# Reading a Helix and Its Acidic Edge: An Antibody Fv against a Short-Chain Oxidoreductase

The target is an SDR family NAD(P)-dependent oxidoreductase from Actinomycetes, shown here as a sequence that may be one domain of the protein. Enzymes of this family use a nicotinamide cofactor.

Target sequence: MKIEGASSIVTGGAGGFGEAMVRRLVGAGSKVVIAGLAEDRGKALADYLGDAARFVLTDVTNEESVGAAVAAASELGPLRVAVIVHGGPAAGAQPQWRALPACDL

The binder is an antibody Fv, a VH and a VL domain, numbered sequentially along each chain.

Starting binder: VH: QVQLVQSGAEVKKPGSSVKVSCKASGGIFRDYSISWVRQAPGQGLEWMGGIILKKDTTNYAQKFQGRVTITADESTSTAYMELSSLRSEDTAVYYCARTPQGKNLSYNLDVWGQGTMVTVSS VL: QSVLTQPPSVSGAPGQRVTISCTGGNSNIGDGVFVHWYQQLPGAAPKLLIYGENKRPSGVPDRFSGSQSGTSASLAITGLQADDEADYYCQSVDILERVLFFGGGTQLTVL

Backbone model:
């Protein structure tokens, strides 16, 4: 077991693929910070997940904002996973997304 | 061990109301969420609404909004569902079920009552 | 009203593997929400069979398993037994409206 008792961050975690990653990480026993700009959806998802998740309003282009999300994740447990989800559905454009490898300790 | 015991079968006339009770034993009642789910003869399960006791909040399926009222009495560990303006298509078995206390609100229904048959006929 | 689609029936012989699908749209089987499964034996109240996608309550044998991918969930039953003859329901939630909804149900017949 690598992520039981650990924490994770998912940027873009309140939309599409990001939510699926949040679900998978919670299912594996991780606490999760849902980081992003989709406040209504993100708070609803965090409330649904209860103790397992927390929403943090995060602008991924702002270093201080990302730092706050990292700090929040560290409060939930040892941070071992970061998932970076880019893009999303747009009229006439393909969604773009990316996941970083789990930080394995 | 948690159990949910419901009130007995009822026969009602169209236009009247029915109030079904669901008494919980075991566990800490205040930590529960109680849902009401009905099943018409030969049909599937239909969620009607629920109450989150810790938050003192209720939510209802849109189909039943305005006709259903869900309440609870902590002193007797009993939840209630009242359905008004009954019609023949409200003939069904009515179940209560709980969402367990825990670290998150997963909305699973892990303990079910035995069901209450409500027949609406003239 | 059901927004989750299940086949109305499936069948299998004793010892076989069967699967029951549960398909929603993008807004139904949510990317971030768990699907739960219930077994309803004839004349009985439903019983929680699988929760949180793939977790089993105490007393449910490991030949029952669940999975989710995209907008679909699946219940698999291996080593099919006569006692598995029942109706099976998937269930999900709309986390914004805070409402639960069930699939239409699948009648499993053991041949």
């Amino acid at each position: 077991m690598k992520i039981e008792g650990a924490s994770s961050i998912v940027t873009g975690g309140a939309g599409g693929f990001g939510e699926a990653m949040v679900r998978r990480l919670v299912g594996a026993g991780s606490k999760v910070v849902i980081a992003g700009l989709a406040e209504d959806r993100g708070k609803a998802l965090a409330d649904y997940l209860g103790d397992a998740a927390r929403f943090v309003l995060t602008d991924v282009t702002n270093e201080e904002s990302v730092g706050a999300a990292v700090a929040a994740a560290s409060e939930l447990g040892p941070l071992r996973v970061a998932v970076i989800v880019h893009g999303g559905p747009a009229a006439g454009a393909q969604p773009q997304w990316r996941a970083l490898p789990a930080c394995d300790l | 061990q948690v159990q949910l015991v419901q009130s007995g079968a009822e026969v009602k006339k169209p236009g009247s109301s029915v109030k079904v009770s669901c008494k919980a034993s075991g566990g800490i009642f205040r930590d529960y969420s109680i849902s009401w789910v009905r099943q018409a003869p030969g049909q599937g399960l239909e969620w009607m609404g629920g109450i989150i006791l810790k938050k003192d909040t209720t939510n209802y399926a849109q189909k039943f909004q305005g006709r259903v009222t869900i309440t609870a009495d902590e002193s007797t560990s009993t939840a209630y569902m009242e359905l008004s303006s009954l019609r023949s298509e409200d003939t069904a078995v009515y179940y209560c079920a709980r969402t367990p206390q825990g670290k998150n609100l997963s909305y699973n229904l892990d303990v079910w009552g035995q069901g209450t048959m409500v027949t609406v006929s003239s | 009203q059901s927004v989750l689609t299940q086949p109305p029936s499936v069948s299998g012989a004793p010892g076989q593997r069967v699967t029951i699908s549960c398909t929603g749209g993008n807004s139904n089987i949510g990317d971030g929400v768990f699907v739960h499964w219930y077994q309803q034996l004839p004349g009985a109240a439903p019983k929680l069979l699988i929760y949180g996608e793939n977790k089993r309550p105490s007393g449910v044998p490991d030949r029952f398993s669940g999975s989710q991918s995209g907008t679909s969930a699946s219940l698999a039953i291996t080593g099919l037994q006569a006692d598995d003859e029942a109706d099976y329901y998937c269930q999900s939630v709309d986390i914004l409206e805070r409402v639960l909804f069930f699939g239409g149900g699948t009648q499993l017949t053991v041949l």

The site combines helical residues, from Glu19 to Ala28 and from Asp40 to Leu49, with loop residues at Gly16 and from Gly29 to Ala52. It offers three kinds of surface: basic (Arg23, Arg24, Arg41), acidic (Asp47, Asp51) and greasy or aromatic (Val26, Ala44, Leu45, Tyr48).

In the starting model, VL does most of the work. Phe34 lies across target Arg23, Val26, Gly27, Tyr48 and Leu49, Ile95 covers Arg41 to Tyr48, and Glu53 pairs with Arg23. VL Arg98 and VH Lys55 both form salt bridges with Asp47. VH adds Lys103 against Asp51 and Tyr107 against Tyr48.

Every structure and every effect on binding described here is the output of a prediction model, not a laboratory measurement. Each mutant is compared with the current lead, which at first is the starting binder.

## VL p.Gly32Val with VL p.Ile95Leu

This mutant joins p.Gly32Val in CDR-L1 to p.Ile95Leu in CDR-L3. It is far inferior by the score to the current lead, which stays in place. In the lead, the backbone of Gly32 hydrogen-bonds to target Glu19, and Ile95 packs against Arg41, Ala44, Leu45 and Tyr48. The mutant's predicted placement is too uncertain to read new contacts. Valine adds bulk where glycine has none, which may be costly, but the two edits cannot be separated.

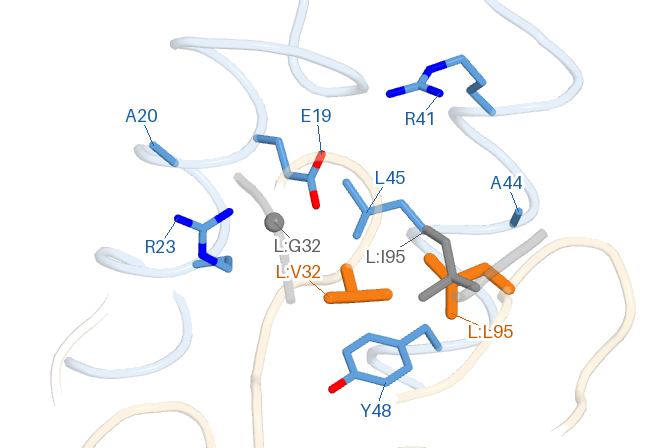
VL p.Gly32Val and p.Ile95Leu near target Glu19, Arg41, Leu45 and Tyr48, with the old side chains gray, the new ones orange and the target's residues blue. In every panel, a dashed line is a polar contact in that particular model; the discussion ignores those that don't recur across predictions.

## VH p.Asn104Tyr with VL p.Gly32Lys and VL p.Ile95Asp

Here p.Asn104Tyr in CDR-H3 accompanies p.Gly32Lys in CDR-L1 and p.Ile95Asp in CDR-L3. The mutant scores far below the current lead, which is kept. Asn104 only grazes target Leu49, Asp51 and Ala52, whereas Gly32 and Ile95 hold the contacts already described. No reliable pose is predicted for the replacements. Aspartate probably suits position 95 poorly, since it brings charge to a largely greasy patch.

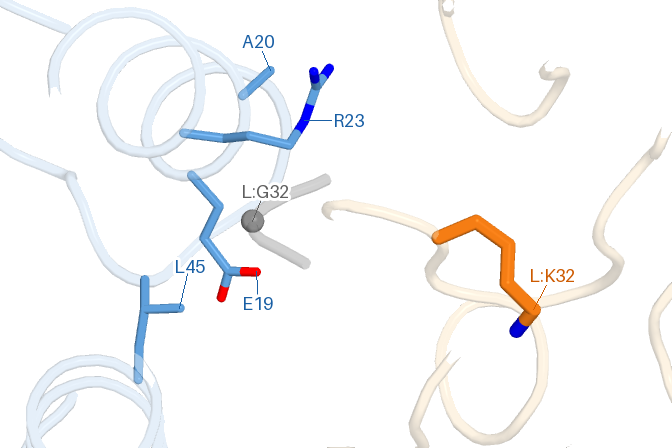
VL p.Gly32Lys laid onto the earlier design's pose, beside target Glu19, Ala20, Arg23 and Leu45.

## VH p.Lys103Ile with VH p.Ser106His and VH p.Tyr107Phe

All three edits fall in CDR-H3: p.Lys103Ile, p.Ser106His and p.Tyr107Phe. By the score the mutant is inferior, and the current lead does not change. Before the edits, Lys103 rests on target Asp51, Ser106 lightly touches Tyr48, and Tyr107 packs on Tyr48. Afterward the loop has no dependable predicted position. One plausible cost is the loss of a positive charge beside Asp51, though the other two edits may contribute.

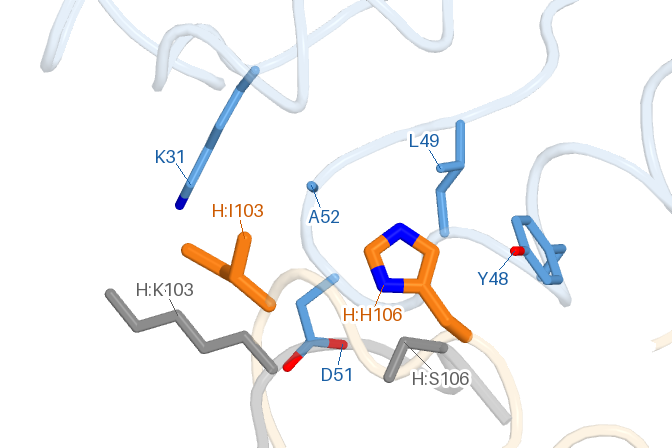
VH p.Lys103Ile and p.Ser106His close to target Tyr48, Leu49, Asp51 and Ala52.

## VH p.Asn104Arg with VH p.Ser106Gly

Two CDR-H3 edits, p.Asn104Arg and p.Ser106Gly, make up this mutant. It is level with the current lead by the score, so the lead stays. Where Asn104 makes only glancing contact, Arg104 is modelled packing against target Val26 and Ala52. Gly106 keeps the faint touch on Tyr48 that Ser106 has. The longer arginine plausibly reaches more of the surface, yet that extra contact brings no predicted gain in this pairing.

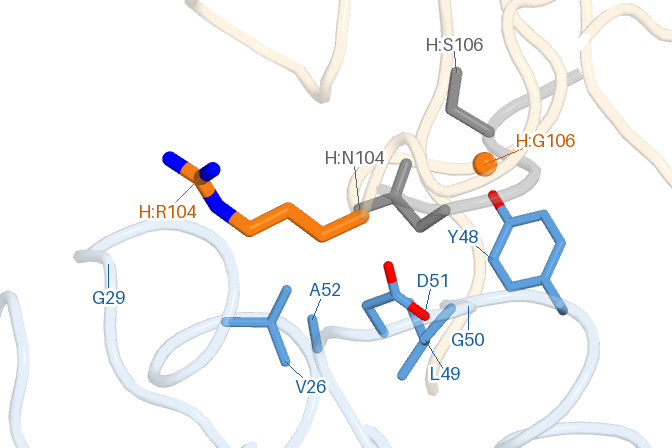
VH p.Asn104Arg and p.Ser106Gly around target Val26, Tyr48, Leu49 and Ala52.

## VH p.Leu105Ser with VL p.Phe34Ile and VL p.Arg98Gly

This mutant carries p.Leu105Ser in CDR-H3, p.Phe34Ile in CDR-L1 and p.Arg98Gly in CDR-L3. Far inferior by the score, it leaves the current lead standing. Leu105 has no lasting contact with the target, but Phe34 spans Arg23 to Leu49 and Arg98 bridges to Asp47. The mutant's pose cannot be trusted. The edits remove both an aromatic ring and a positive charge facing an aspartate, and either loss could weaken the predicted binding.

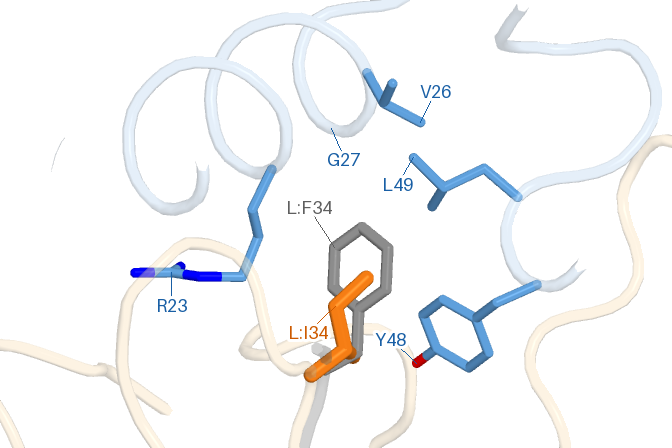
VL p.Phe34Ile laid onto the earlier design's pose, facing target Arg23, Val26, Gly27, Tyr48 and Leu49.

## VL p.Phe34Gln with VL p.Val93Gly and VL p.Ile95Gly

The edits are p.Phe34Gln in CDR-L1 with p.Val93Gly and p.Ile95Gly in CDR-L3. Again the mutant scores far below the current lead, which remains. Phe34 and Ile95 supply broad packing, and Val93 adds a contact with target Tyr48. With all three replaced, the model gives no credible interface. The likely reason is a wholesale loss of greasy surface, although the share of each edit is unknown.

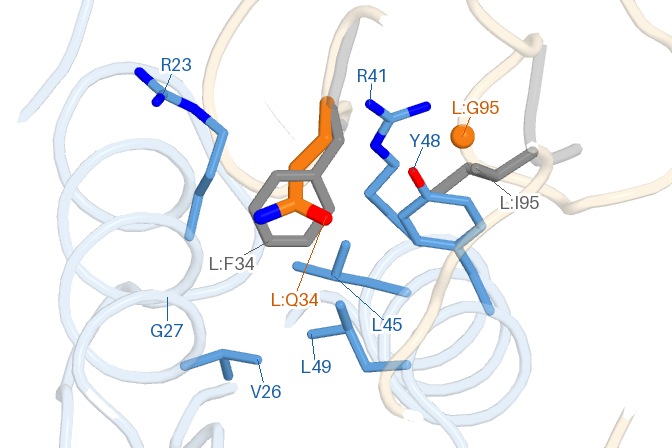
VL p.Phe34Gln and p.Ile95Gly laid onto the earlier design's pose, near target Val26, Arg41, Leu45 and Tyr48.

## VH p.Asn104Arg with VH p.Leu105Phe and VL p.Lys55Arg

This mutant returns to p.Asn104Arg and adds p.Leu105Phe, also in CDR-H3, and p.Lys55Arg in CDR-L2. It is superior by the score and becomes the current lead. The side chain of Arg104 now hydrogen-bonds to the backbone of target Val26 as well as packing on that residue. Phe105 stays clear of the target, like Leu105, and Arg55 keeps lysine's hydrogen bond to the backbone of Gly27. Elsewhere, the VH Gly102 backbone bonds to that of Asp51, and Lys103 forms a salt bridge with Asp51. The added polar contacts may explain the predicted gain, but p.Asn104Arg was not enough in its earlier pairing, so credit stays shared.

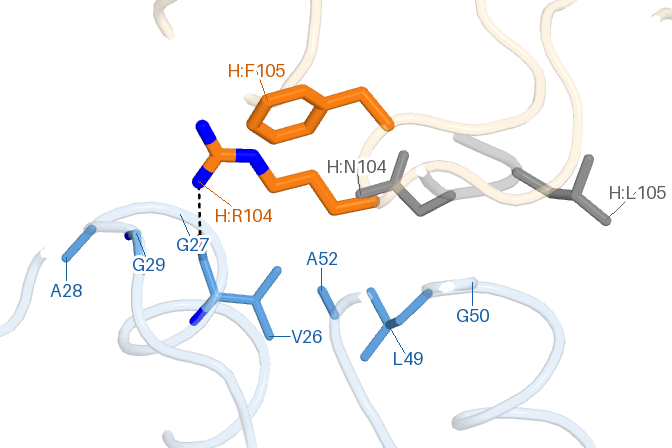
VH p.Asn104Arg and p.Leu105Phe beside target Val26, Gly27, Gly29 and Ala52.

## VH p.Gly102His with VL p.Asp31Thr and VL p.Glu53Arg

Three loops change at once: p.Gly102His in CDR-H3, p.Asp31Thr in CDR-L1 and p.Glu53Arg in CDR-L2. The mutant is far inferior by the score, and the current lead holds. In that lead, the Gly102 backbone bonds to target Asp51, Asp31 packs on Gly16, Glu19 and Ala20 while its backbone bonds to Arg23, and Glu53 pairs with Arg23. None of the replacements has a confidently predicted position. Putting arginine at VL 53 sets like charges against each other at Arg23, a probable part of the penalty.

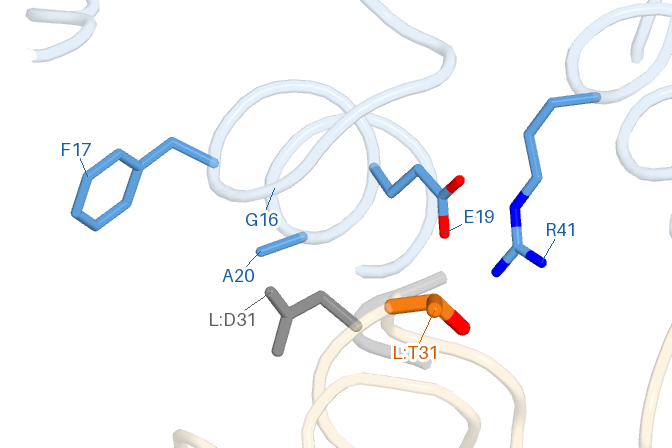
VL p.Asp31Thr laid onto the earlier design's pose, next to target Gly16, Glu19, Ala20 and Arg41.

## VH p.Lys54Arg with VL p.Arg98Lys

One basic residue replaces another at both sites, p.Lys54Arg in CDR-H2 and p.Arg98Lys in CDR-L3. The mutant scores above its predecessor and is the new current lead. Position 54 has no steady target contact before or after. At VL 98, lysine keeps the salt bridge with target Asp47, as its positive charge allows. VL Leu96 also comes to pack on Ala44. These modest changes do not clearly account for the predicted improvement.

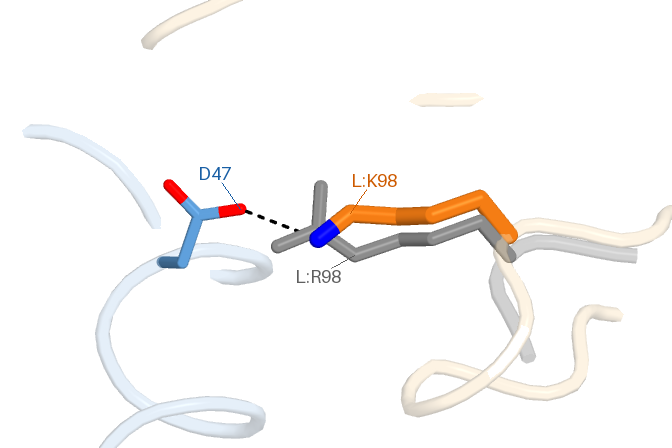
VL p.Arg98Lys opposite target Asp47.

## VH p.Tyr107Phe with VL p.Ser27Ala and VL p.Gly32Arg

The edits are p.Tyr107Phe in CDR-H3 with p.Ser27Ala and p.Gly32Arg in CDR-L1. Judged by the score, this mutant is far inferior, so the current lead is unchanged. Tyr107 packs on target Tyr48, Ser27 just brushes Arg41, and the Gly32 backbone bonds to Glu19. The new interface is not predicted with confidence. Arginine could in principle attract Glu19, so its failure to help suggests that side-chain bulk at position 32 may matter more than charge.

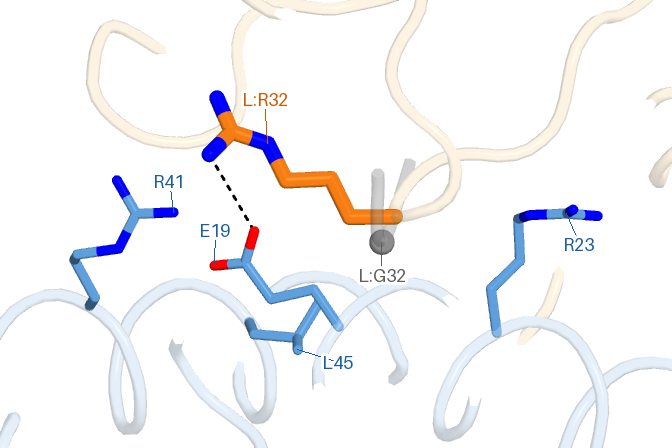
VL p.Gly32Arg near target Glu19, Arg23, Arg41 and Leu45.

## VH p.Asp56Gly with VH p.Ser106Gly and VL p.Arg55Lys

This mutant combines p.Asp56Gly in CDR-H2, p.Ser106Gly in CDR-H3 and p.Arg55Lys in CDR-L2. It is inferior by the score, and the current lead is retained. The edited positions look almost untouched: 56 stays free of the target, 106 still grazes Tyr48, and Lys55 keeps the bond to the Gly27 backbone. The binder as a whole shifts, however. VH Lys55 loses its salt bridge with Asp47 and VL Leu96 leaves Ala44, while VH Lys103 and Arg104 settle on Gly50 and Gly29. Losing the charge pair plausibly lowers the predicted affinity, but the contacts do not show which edit moves the pose.

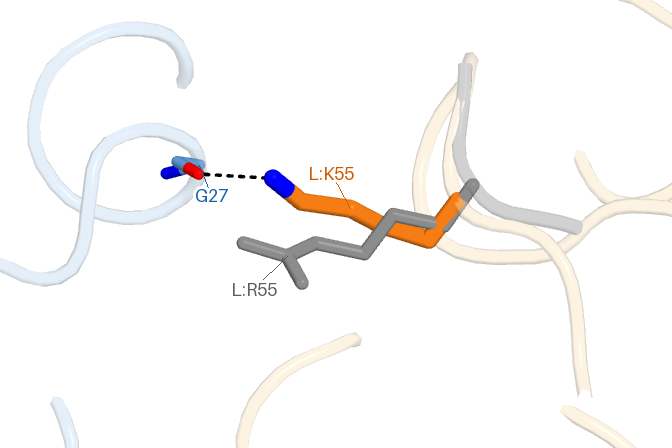
VL p.Arg55Lys at target Gly27.

## VH p.Lys103Arg with VL p.Gly32Asn and VL p.Leu96Phe

Here p.Lys103Arg in CDR-H3 joins p.Gly32Asn in CDR-L1 and p.Leu96Phe in CDR-L3. The mutant scores far below the current lead, which survives. Lys103 bridges to target Asp51, the Gly32 backbone bonds to Glu19, and Leu96 packs on Ala44. The model settles on no convincing pose for the altered residues. Asparagine, like the larger residues tried at 32, adds a side chain where glycine leaves space, which may be unfavorable.

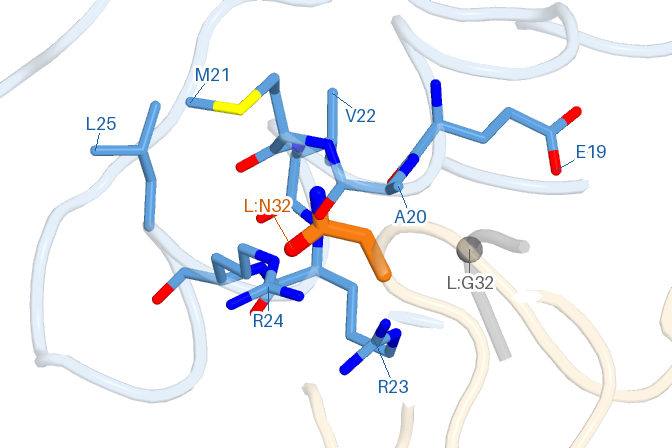
VL p.Gly32Asn laid onto the earlier design's pose, around target Glu19, Ala20, Arg23 and Arg24.

## VH p.Lys103Arg with VL p.Lys98Pro

This mutant pairs p.Lys103Arg in CDR-H3 with p.Lys98Pro in CDR-L3. Far inferior by the score, it does not displace the current lead. Arg103 exchanges the salt bridge with target Asp51 for light touches on Tyr48 and Leu49, and Pro98 makes no steady contact where Lys98 bridged to Asp47. VL Leu96 also leaves Ala44, while VH Ser106 gains packing on Tyr48. Two lost charge pairs offer a reasonable explanation for the weaker prediction. Proline has no charge to offer, and at 103 a positive charge alone does not preserve the pairing.

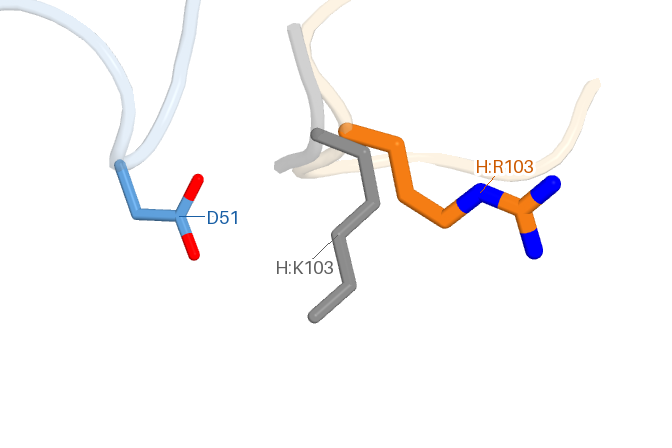
VH p.Lys103Arg beside target Asp51.

## VH p.Thr99Ser with VH p.Leu109Met and VL p.Gly30Val

The edits are p.Thr99Ser and p.Leu109Met in CDR-H3 and p.Gly30Val in CDR-L1. The mutant is superior by the score and takes over as the current lead. Positions 99 and 109 touch nothing steadily before or after, and Val30 merely brushes target Arg23. The clearer changes lie nearby: VH Arg104 adds a hydrogen bond to the backbone of Gly27, and VL Asp31 forms salt bridges with Arg23 and Arg24. In exchange, Asp31 no longer packs on Glu19, and the Gly32 backbone loses its bond there. Attraction between Asp31 and the two arginines may favor binding in the model, but how the edits bring it about is unclear.

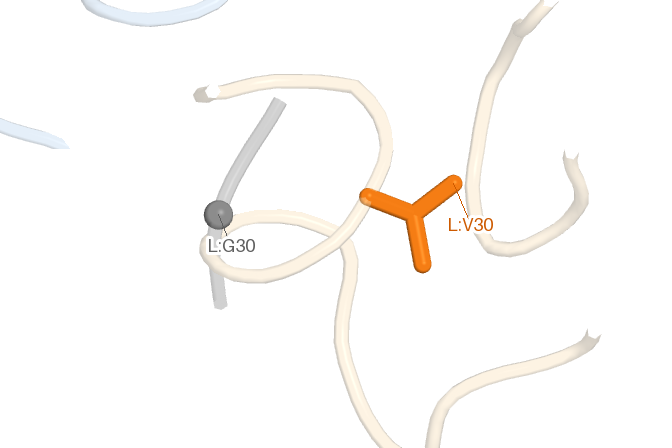
VL p.Gly30Val, with the old binder laid onto the new pose and no target residue close enough to be drawn.

## VH p.Arg104Tyr with VL p.Ile95Tyr

Tyrosine enters twice, through p.Arg104Tyr in CDR-H3 and p.Ile95Tyr in CDR-L3. By the score the mutant is far inferior, and the current lead stays. Tyr104 packs on target Ala52 but gives up arginine's bonds to the backbones of Val26 and Gly27. Tyr95 gains a hydrogen bond and packing at Glu19, keeps Ala44, Leu45 and Tyr48, and leaves Arg41. Further off, VH Lys103 loses its bridge to Asp51, the VL Val33 backbone loses its bond to Arg23, and VL Phe34 comes away from Tyr48. The new contacts probably do not repay these wider losses.

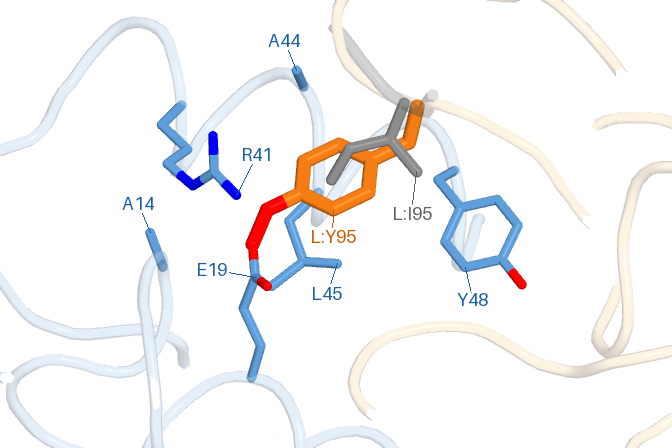
VL p.Ile95Tyr among target Glu19, Arg41, Ala44, Leu45 and Tyr48.

## VH p.Arg104Met with VH p.Ser106Gln and VL p.Arg55Pro

The mutant holds p.Arg104Met and p.Ser106Gln in CDR-H3 and p.Arg55Pro in CDR-L2. It scores far below the current lead, which is not replaced. Met104 packs on target Val26 and Ala52 without arginine's backbone bonds. Gln106 keeps serine's hydrogen bond to the Tyr48 backbone and adds one at Asp47, while Pro55 drops the bond to Gly27. The salt bridges from VH Lys103 to Asp51 and from VL Asp31 to Arg24 also disappear. Exchanging two arginines for uncharged side chains likely costs more than glutamine returns.

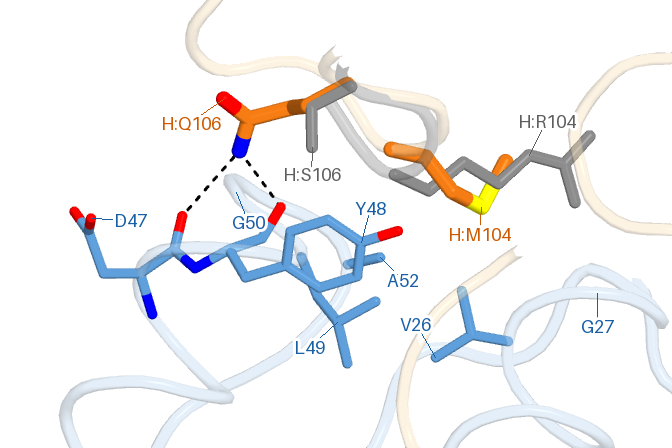
VH p.Arg104Met and p.Ser106Gln near target Val26, Asp47, Tyr48 and Ala52.

## The overall best design

The best design is the mutant that introduced VH p.Thr99Ser, VH p.Leu109Met and VL p.Gly30Val. It also carries VH p.Lys54Arg, p.Asn104Arg and p.Leu105Phe, and VL p.Lys55Arg and p.Arg98Lys. It is far superior to the starting binder by the score, and its interface is predicted with confidence, though whether it truly binds is unknown.

Final binder: VH: QVQLVQSGAEVKKPGSSVKVSCKASGGIFRDYSISWVRQAPGQGLEWMGGIILRKDTTNYAQKFQGRVTITADESTSTAYMELSSLRSEDTAVYYCARSPQGKRFSYNMDVWGQGTMVTVSS VL: QSVLTQPPSVSGAPGQRVTISCTGGNSNIVDGVFVHWYQQLPGAAPKLLIYGENRRPSGVPDRFSGSQSGTSASLAITGLQADDEADYYCQSVDILEKVLFFGGGTQLTVL

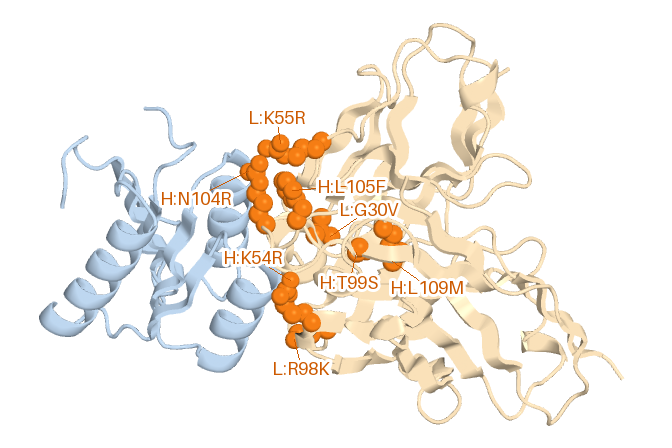
The whole final complex, with the target pale blue, the binder pale orange and the side chains that differ from the start shown as orange spheres.

## What this target wants from a binder

The predictions favor a greasy, aromatic core framed by matched charges. In VL, Phe34 and Ile95 carry the core against the target's Val26, Ala44, Leu45 and Tyr48. Every replacement tried at either position sits in a far inferior mutant, always with other edits. VH Tyr107 and VL Val93 support the same surface.

Around that core, the target's acidic residues call for basic partners. VH Lys55 and a lysine or arginine at VL 98 serve Asp47, while VH Lys103 serves Asp51. Arginine at 103 does not keep that bridge in the one mutant where its contacts can be read. The target's arginines call for acids instead, supplied by VL Asp31 and Glu53.

Long basic side chains also suit the exposed backbone near Val26 and Gly27. Arginine at VH 104 appears in both level and superior mutants, and either lysine or arginine at VL 55 keeps the bond to Gly27.

VL Gly32 is best left alone, since valine, lysine, arginine and asparagine all appear in far inferior mutants. Its backbone bond to Glu19 is not essential, because the best design lacks it. The predictions also advise against uncharged residues at the charge-pairing positions and against judging an edit by its new contacts alone. Most edits were tried in company, so these preferences remain provisional until each is tested singly.